Interviewer: The target is a bacterial HTH cro/C1-type domain-containing protein, with this sequence: MGFTYSKLWKKLIDEGMSKTDLREKIKISPSTLAKMSKNQYVSMEILEKICIEFNCDISEILEFKNNENI

The starting binder is an antibody Fv, numbered sequentially along each chain: VH: QVQLVQSGAEVKKPGSSVKVSCKASGYTFTYYDIHWVRQAPGQGLEWMGEIYLLDGETYYNQRFKGRVTITADESTSTAYMELSSLRSEDTAVYYCARVDAGETYALDIWGQGTLVTVSS VL: DIVMTQTPLSLSVTPGQPASISCRSSQSLLSDEGDTDLHWYLQKPGQSPQLLIYEVSNRFSGVPDRFSGSGSGTDFTLKISRVEAEDVGVYYCMQMADDPFTFGQGTKLEIK

In silico complex, binder last:
């Protein structure tokens, strides 16, 4: 998969939040968090919840990486 | 054949630490998470914590109050669980198990268990 | 912590007869995404636990079709349509809906 949630994890670090804190704030399951940690697909509804919580655009959450070395 | 092979049984004194290893084979180590579960003699199962192997994040059952440390060495496909400040009630069989977040999200393959006996 | 309560805690069954094990959670296991991470394990004597059913009703690979799971919300059931001698052991339900993840107390199944 070419999508990564790296920007989200950095945003959590910058705000002093853990992944568990995120899960509780936007009320997603541990299985969804595990998928995101592995850069796997989640529903658009989950992405919307994150954007609402942080009052940010999807570009601050997702990044498509087309790595030339890979 | 997919398997998790754990280190051998240990006898420990109260106040010491134990570190149990869990070596994975037959699959790509970082595609799965590793969880640790223990079982006191004649008792049920108790979840201790997990490590997400792709990013190294760990999550612990707060009942252990920072006594548990879960680590992994990707180069040897081995996960470790260290339990410190051992007490007699920590006598148990300790299991590692893997989780496929993208499919079952359940503990699908378990190690054989490691008996840790804490006695004075 | 989510408390998982199994009933009965012990079950003695004549071979060929059905068995049913109940698991109740102290709060709903239904996630906002519609997942219900309730799993069933069997621990045969002297062995590690093995996965039987994941996400309420899905049989894991290699599990005989006489095992089935059902339920929703807080109430879940594992059924064995015809108990065989190899089914002896302790059955556990487990939730992975909220940490810490927790198991039921176990249900020991014996053949009489």
């Amino acid at each position: 998969m070419g999508f990564t949630y790296s920007k989200l994890w950095k945003k959590l670090i910058d705000e002093g939040m853990s992944k568990t804190d995120l899960r509780e704030k936007i009320k997603i399951s541990p299985s969804t968090l595990a998928k995101m940690s592995k850069n796997q697909y989640v529903s658009m509804e989950i992405l919307e919840k994150i954007c609402i919580e942080f009052n940010c655009d999807i570009s601050e959450i997702l990044e498509f990486k087309n790595n030339e070395n890979i | 054949q997919v398997q998790l092979v754990q280190s051998g049984a240990e006898v420990k004194k109260p106040g010491s630490s134990v570190k149990v290893s869990c070596k994975a084979s037959g699959y790509t180590f970082t595609y799965y998470d590793i969880h640790w579960v223990r079982q006191a003699p004649g008792q049920g199962l108790e979840w201790m914590g997990e490590i997400y192997l792709l990013d190294g994040e760990t999550y612990y059952n707060q009942r252990f109050k920072g006594r548990v440390t879960i680590t992994a060495d990707e180069s040897t496909s081995t996960a470790y669980m260290e339990l410190s400040s051992l007490r007699s009630e920590d006598t148990a069989v300790y299991y590692c198990a893997r989780v496929d977040a993208g499919e079952t999200y359940a503990l699908d393959i378990w190690g054989q268990g490691t008996l840790v006996t804490v006695s004075s | 912590d989510i408390v998982m309560t199994q009933t009965p805690l012990s079950l003695s069954v004549t071979p060929g007869q059905p068995a049913s094990i109940s698991c109740r959670s102290s709060q709903s296991l239904l996630s906002d995404e519609g997942d219900t991470d309730l799993h069933w394990y069997l621990q045969k004597p002297g062995q590690s636990p093995q996965l039987l059913i994941y996400e309420v009703s899905n049989r894991f690979s290699g599990v005989p079709d006489r095992f089935s799971g059902s339920g929703s919300g807080t109430d879940f059931t594992l059924k064995i349509s015809r108990v065989e001698a190899e089914d002896v052991g302790v059955y556990y339900c487990m939730q992975m809906a909220d940490d810490p993840f927790t198991f039921g107390q176990g249900t020991k199944l014996e053949i009489k």

How does it sit?

Designer: Every structure and binding outcome here is predicted rather than measured. Heavy Asp33 and Asp55 form salt bridges with target Lys38 and Lys19, respectively. Light Asp32 pairs with target Lys49, and light Asp98 and Asp99 with target Arg23. Heavy Ala101, heavy Tyr105 and light Phe101 rest against the target's helical stretch from Pro30 to Lys38.

Interviewer: Does the first step, heavy Y52W + heavy A101I + light S31L, improve, impair or maintain binding?

Designer: It likely impairs it. Heavy Ala101 fits against target Ala34 and Lys38, while heavy Tyr52 and light Ser31 only graze the target. The larger replacements may crowd the interface, but there is no reliable pose to show it.

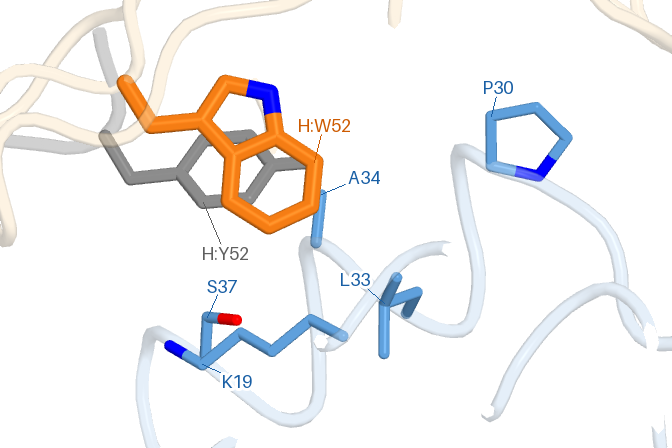
Heavy Y52W near target Pro30, Ala34 and Ser37, with the old side chain gray, the new one orange and target residues blue. In every panel, a dashed line is a polar contact in that particular model; the discussion ignores those that don't recur across predictions.

Interviewer: Weaker or stronger with heavy T30L?

Designer: Weaker, by prediction. Heavy Thr30 hydrogen-bonds to target Lys38 through its backbone, which leucine could also do. The variant's placement is uncertain, and the contacts don't explain the loss.

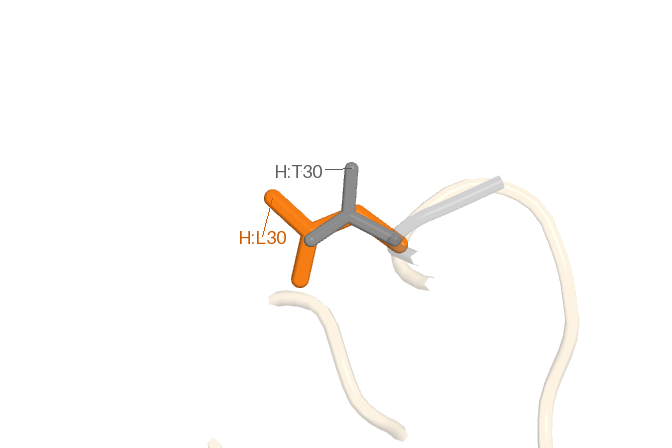
Heavy T30L, with no target residue close enough to draw.

Interviewer: Will the target be bound less tightly after heavy A101L + light D35R?

Designer: Yes, that is the expectation, and no dependable pose emerges. Leucine adds bulk beside target Ala34 and Lys38, while arginine reverses a charge near target Ser31, on a positively charged face. Either could be responsible.

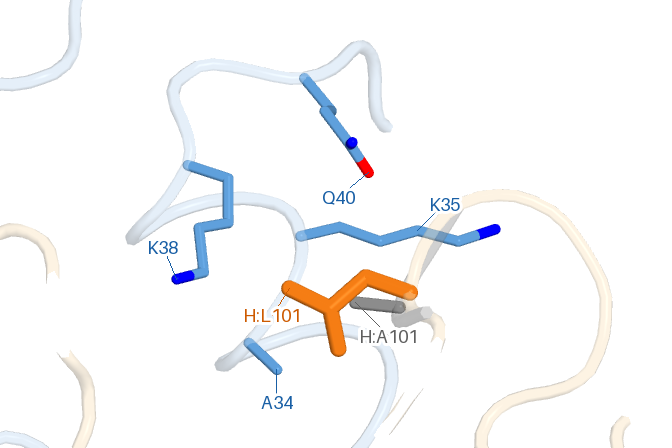
Heavy A101L beside target Ala34, Lys35 and Lys38.

Interviewer: Is heavy Y105T + light E33D tolerated without loss of affinity?

Designer: No, predicted affinity falls sharply. Heavy Tyr105 covers target Pro30 and Ser31, and light Glu33 lies against target Thr32 and Ile46. The shorter replacements may not reach, though their placement is unresolved.

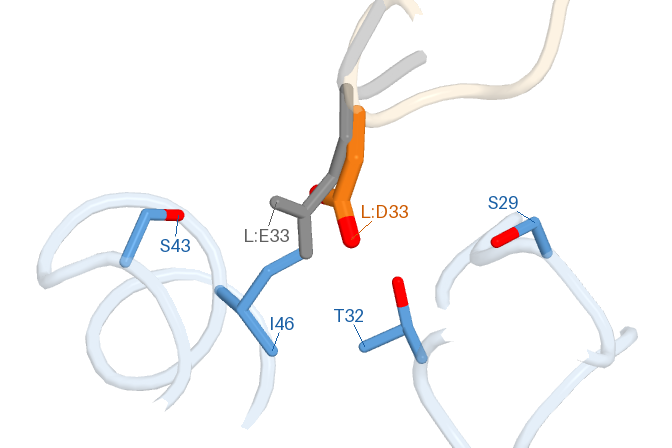
Light E33D laid onto the earlier design's pose, near target Ser29, Thr32 and Ile46.

Interviewer: What is your estimate for light E33I alone?

Designer: It likely impairs binding severely, leaving no trustworthy pose. Although target Ile46 is hydrophobic, a branched hydrocarbon cannot stand in for this glutamate. I infer that its reach or its polar tip matters beside target Thr32.

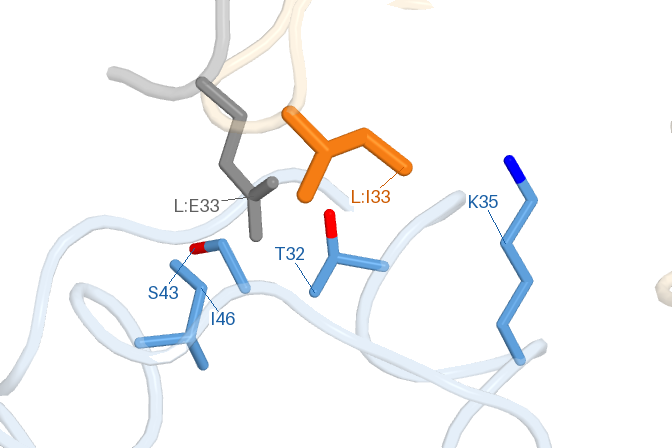
Light E33I near target Thr32, Lys35 and Ile46.

Interviewer: Weaker or stronger with heavy Y31Q + heavy L54N + light D32F?

Designer: Far stronger in the prediction, so this becomes the running best. Light Phe32 trades the salt bridge for packing against target Glu45, Ile46 and Lys49, whose carbon chains can accommodate a ring. Where leucine only brushed the surface, heavy Asn54 hydrogen-bonds to target Lys38 and the backbone of target Ser37. Heavy Gln31 loses tyrosine's backbone bond to target Lys38, while light Glu33 gains hydrogen bonds to target Ser29. No single mutation can take the credit.

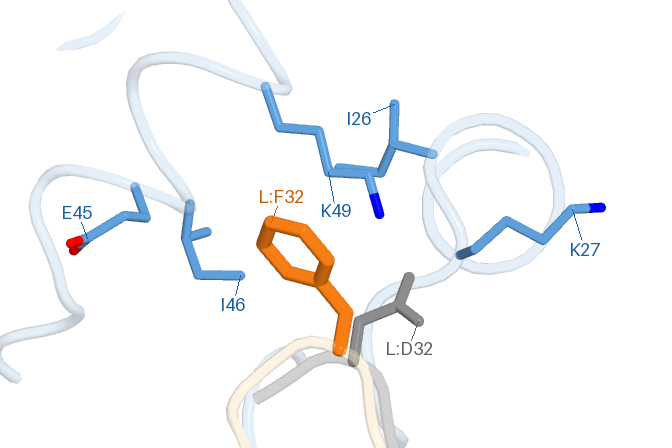
Light D32F beside target Glu45, Ile46 and Lys49.

Interviewer: From there, does heavy Q31I + heavy D55L + light S31I loosen binding?

Designer: Yes, modelled binding is much looser, with no settled pose. Leucine cannot keep heavy Asp55's salt bridge to target Lys19, and the other two positions had little contact. Making all three hydrophobic may suit this polar surface poorly.

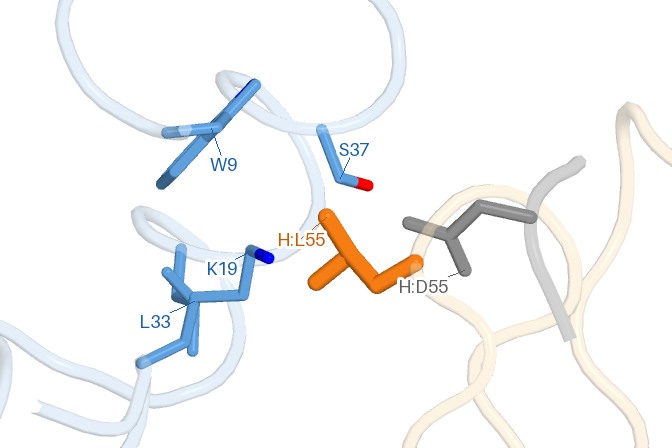
Heavy D55L near target Lys19, Leu33 and Ser37.

Interviewer: Is heavy D33S + heavy Y59F tolerated?

Designer: No, much of the computed affinity is lost. The ring at heavy 59 shifts from target Leu33 to Thr20. Target Lys38 loses its salt bridge to heavy Asp33 and its contacts with heavy Asn54. Heavy Asp100 pairs with that lysine instead, apparently without making up the difference.

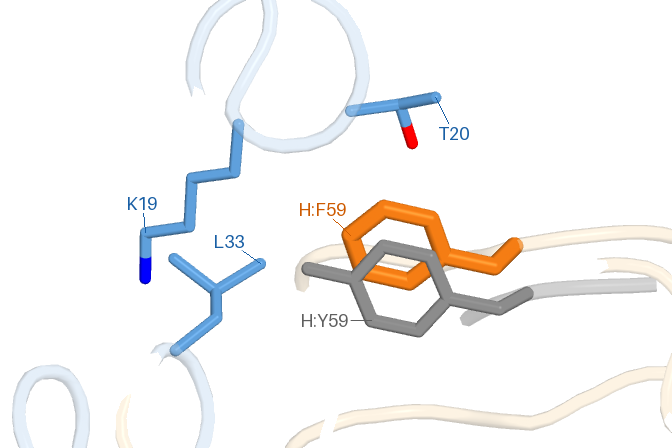
Heavy Y59F near target Lys19, Thr20 and Leu33.

Interviewer: Does heavy L53T + heavy D55T improve, impair or maintain binding?

Designer: It likely improves it, and both mutations carry forward. Heavy Thr53 skims target Lys38, where leucine had no steady contact. Heavy Thr55 only grazes target Ser37, but heavy Glu57 takes over the salt bridge to target Lys19. Heavy Thr30 also regains its backbone bond to target Lys38, so the benefit may come through neighbours.

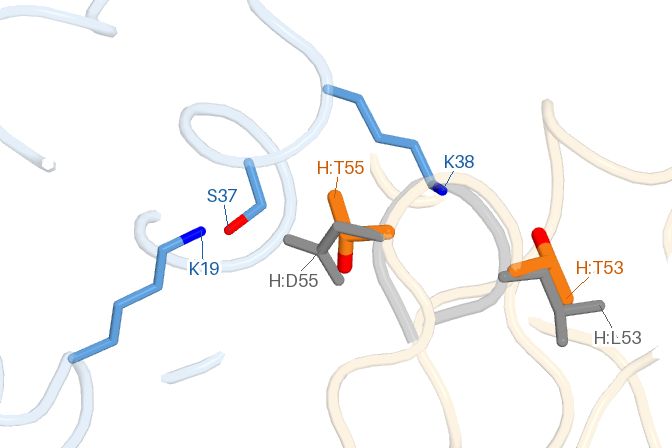
Heavy L53T + heavy D55T near target Lys19, Ser37 and Lys38.

Interviewer: Weaker or stronger with heavy Y52R + heavy N54Y?

Designer: Far weaker, as modelled, and the pose is uncertain. The pair removes heavy Tyr52's packing against target Ala34 and Ser37, along with the amide that bonds to target Ser37 and Lys38. Added positive charge or bulk could be at fault.

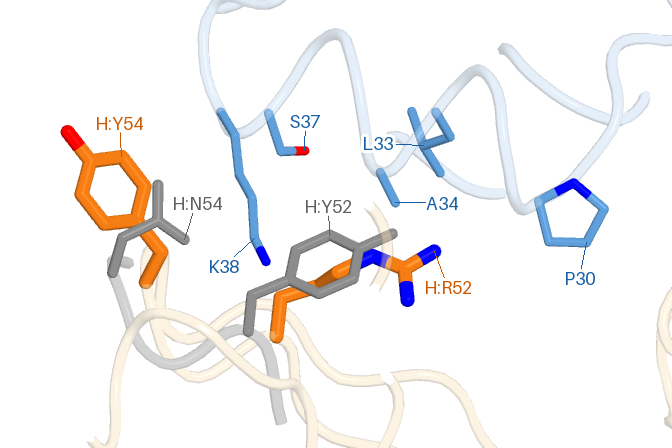
Heavy Y52R + heavy N54Y near target Ala34, Ser37 and Lys38.

Interviewer: Is the target held less tightly after light D98G + light F101Y?

Designer: Yes, less tightly by prediction. Light Tyr101 still meets target Pro30, as phenylalanine did, but glycine gives up the salt bridge to target Arg23. That loss is a plausible cause, though this step doesn't isolate it.

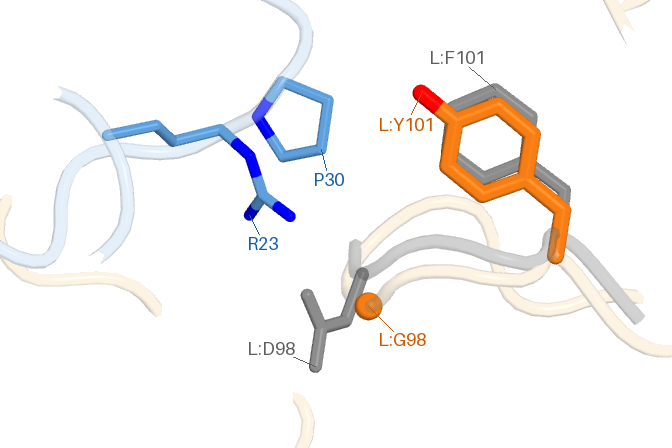
Light D98G + light F101Y near target Arg23 and Pro30.

Interviewer: Is heavy Y59W + light D99Y tolerated?

Designer: Yes, with predicted affinity about unchanged, so the running best stays. Tryptophan turns glancing contacts with target Lys19, Thr20 and Leu33 into packing. Light Tyr99 exchanges a salt bridge for packing against target Arg23 and Pro30. Heavy Thr30 loses its bond to target Lys38, and gains and losses may cancel.

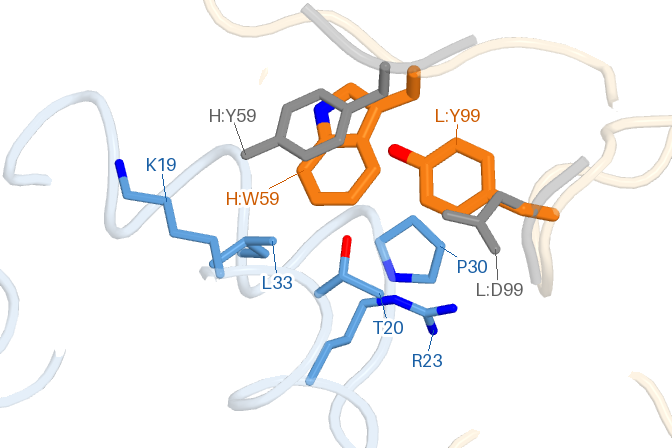
Heavy Y59W + light D99Y near target Lys19, Arg23, Pro30 and Leu33.

Interviewer: What do you estimate for heavy Y105Q + light F101L?

Designer: It likely impairs binding greatly. Both original rings press against target Pro30. Glutamine instead hydrogen-bonds to target Ser31, and leucine hardly reaches the proline. Aromatic faces suit a proline ring, and the new polar contact seems a poor substitute.

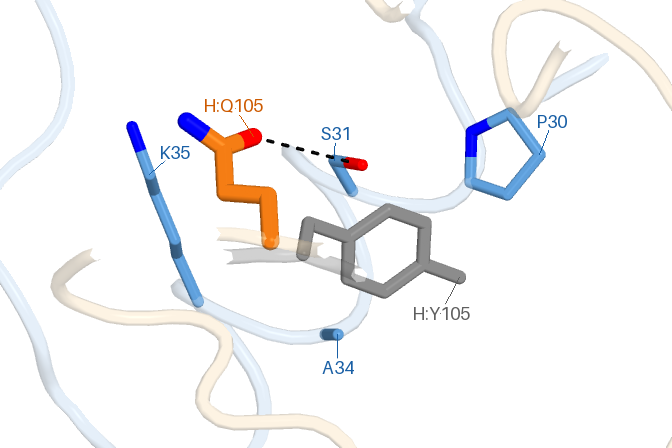
Heavy Y105Q near target Pro30, Ser31 and Ala34.

Interviewer: Weaker or stronger with heavy Y52R + light S31D + light D98N?

Designer: It is expected to be far weaker. Heavy Arg52 keeps contact with target Ala34 but loses target Ser37, and neutral light Asn98 lets go of target Arg23. Light Asp31 sits more closely against target Ser29, which apparently cannot compensate.

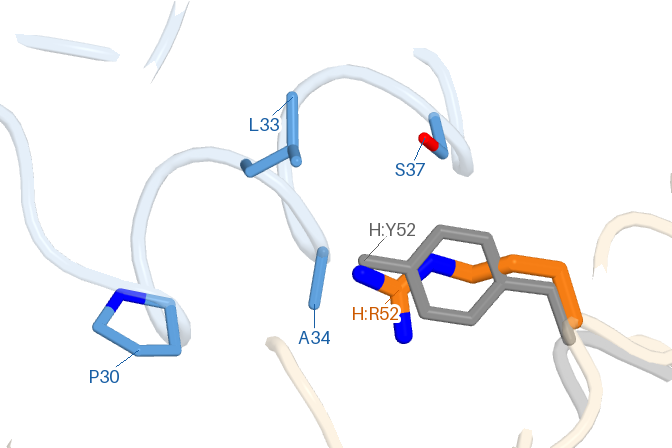
Heavy Y52R near target Leu33, Ala34 and Ser37.

Interviewer: Does heavy Y105G + light D98S + light F101V loosen the hold?

Designer: Yes, the computed hold is far looser, with no credible pose. Both rings against target Pro30 and a salt bridge to target Arg23 go at once, so their costs can't be separated.

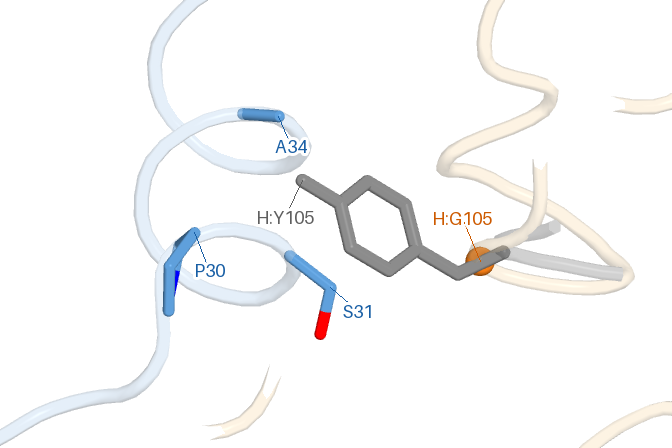
Heavy Y105G near target Pro30, Ser31 and Ala34.

Interviewer: Is light D99Y tolerated on its own?

Designer: Yes, and predicted affinity even improves, making this the running best. Aspartate paired with target Arg23 but sat near the like charge of target Glu24. Tyrosine lies against target Arg23 and Pro30, probably relieving that repulsion. Heavy Tyr52 gains a hydrogen bond to the backbone of target Ala34, while heavy Tyr105 slips off target Pro30. This suggests heavy Y59W offset the benefit earlier.

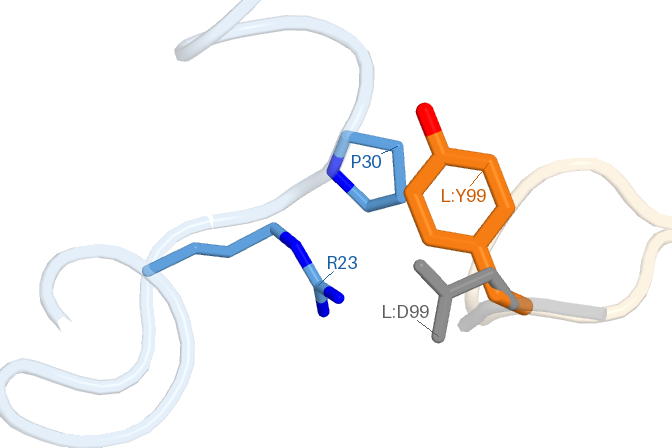
Light D99Y beside target Arg23 and Pro30.

Interviewer: Does heavy Q31D improve, impair or maintain binding?

Designer: It likely maintains it, and glutamine stays. Either residue only brushes target Lys38, and the added charge forms no salt bridge.

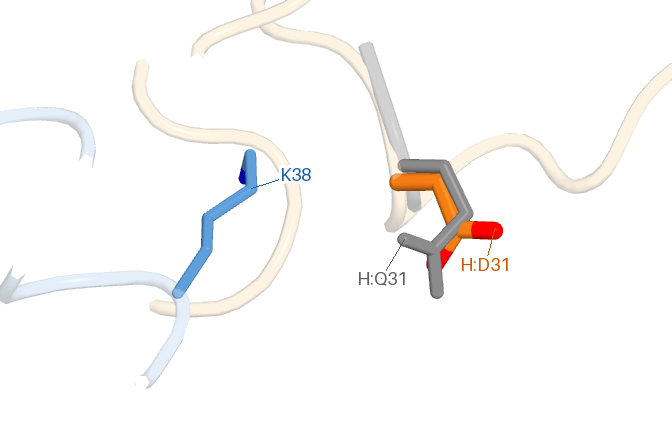
Heavy Q31D near target Lys38.

Interviewer: Which design is best overall?

Designer: The one carrying heavy Y31Q + heavy L53T + heavy L54N + heavy D55T + light D32F + light D99Y. It has a confidently modelled interface and is predicted to bind far better than the start. Its sequence is: VH: QVQLVQSGAEVKKPGSSVKVSCKASGYTFTQYDIHWVRQAPGQGLEWMGEIYTNTGETYYNQRFKGRVTITADESTSTAYMELSSLRSEDTAVYYCARVDAGETYALDIWGQGTLVTVSS VL: DIVMTQTPLSLSVTPGQPASISCRSSQSLLSFEGDTDLHWYLQKPGQSPQLLIYEVSNRFSGVPDRFSGSGSGTDFTLKISRVEAEDVGVYYCMQMADYPFTFGQGTKLEIK

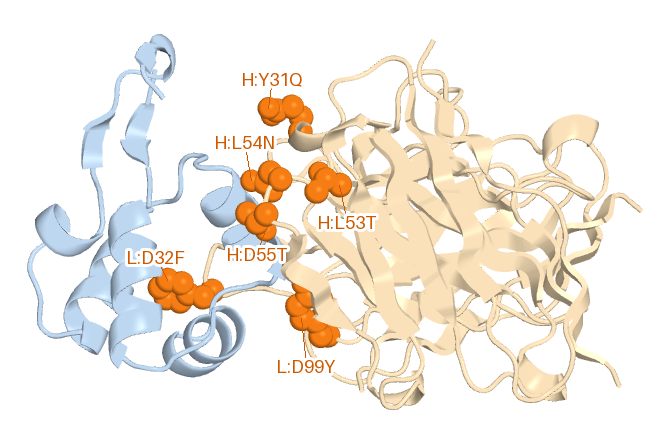
The whole final complex, target pale blue and binder pale orange, with side chains that differ from the start as orange spheres.

Interviewer: What does this target want from a binder?

Designer: The predictions favor acids that pair directly with its basic residues: heavy Asp33 with target Lys38, heavy Glu57 with target Lys19, and light Asp98 with target Arg23. They also favor hydrogen bonds from heavy Asn54 to target Ser37 and Lys38, and from light Glu33 to target Ser29 and Thr32, with threonine kept at heavy 30.

Aromatic rings supply much of the modelled packing: light Tyr99 and Phe101 at target Pro30, heavy Tyr105 at target Ser31, heavy Tyr52 at target Ala34 and Ser37, and light Phe32 around target Ile46. Where a salt bridge puts one acid near another, a ring may do better.

The predictions argue against shrinking those rings, replacing light Glu33, neutralizing heavy Asp33 or light Asp98, enlarging heavy Ala101, or putting arginine at heavy 52. Except for light Glu33, those warnings rest on combined mutations, so each position's share remains an inference.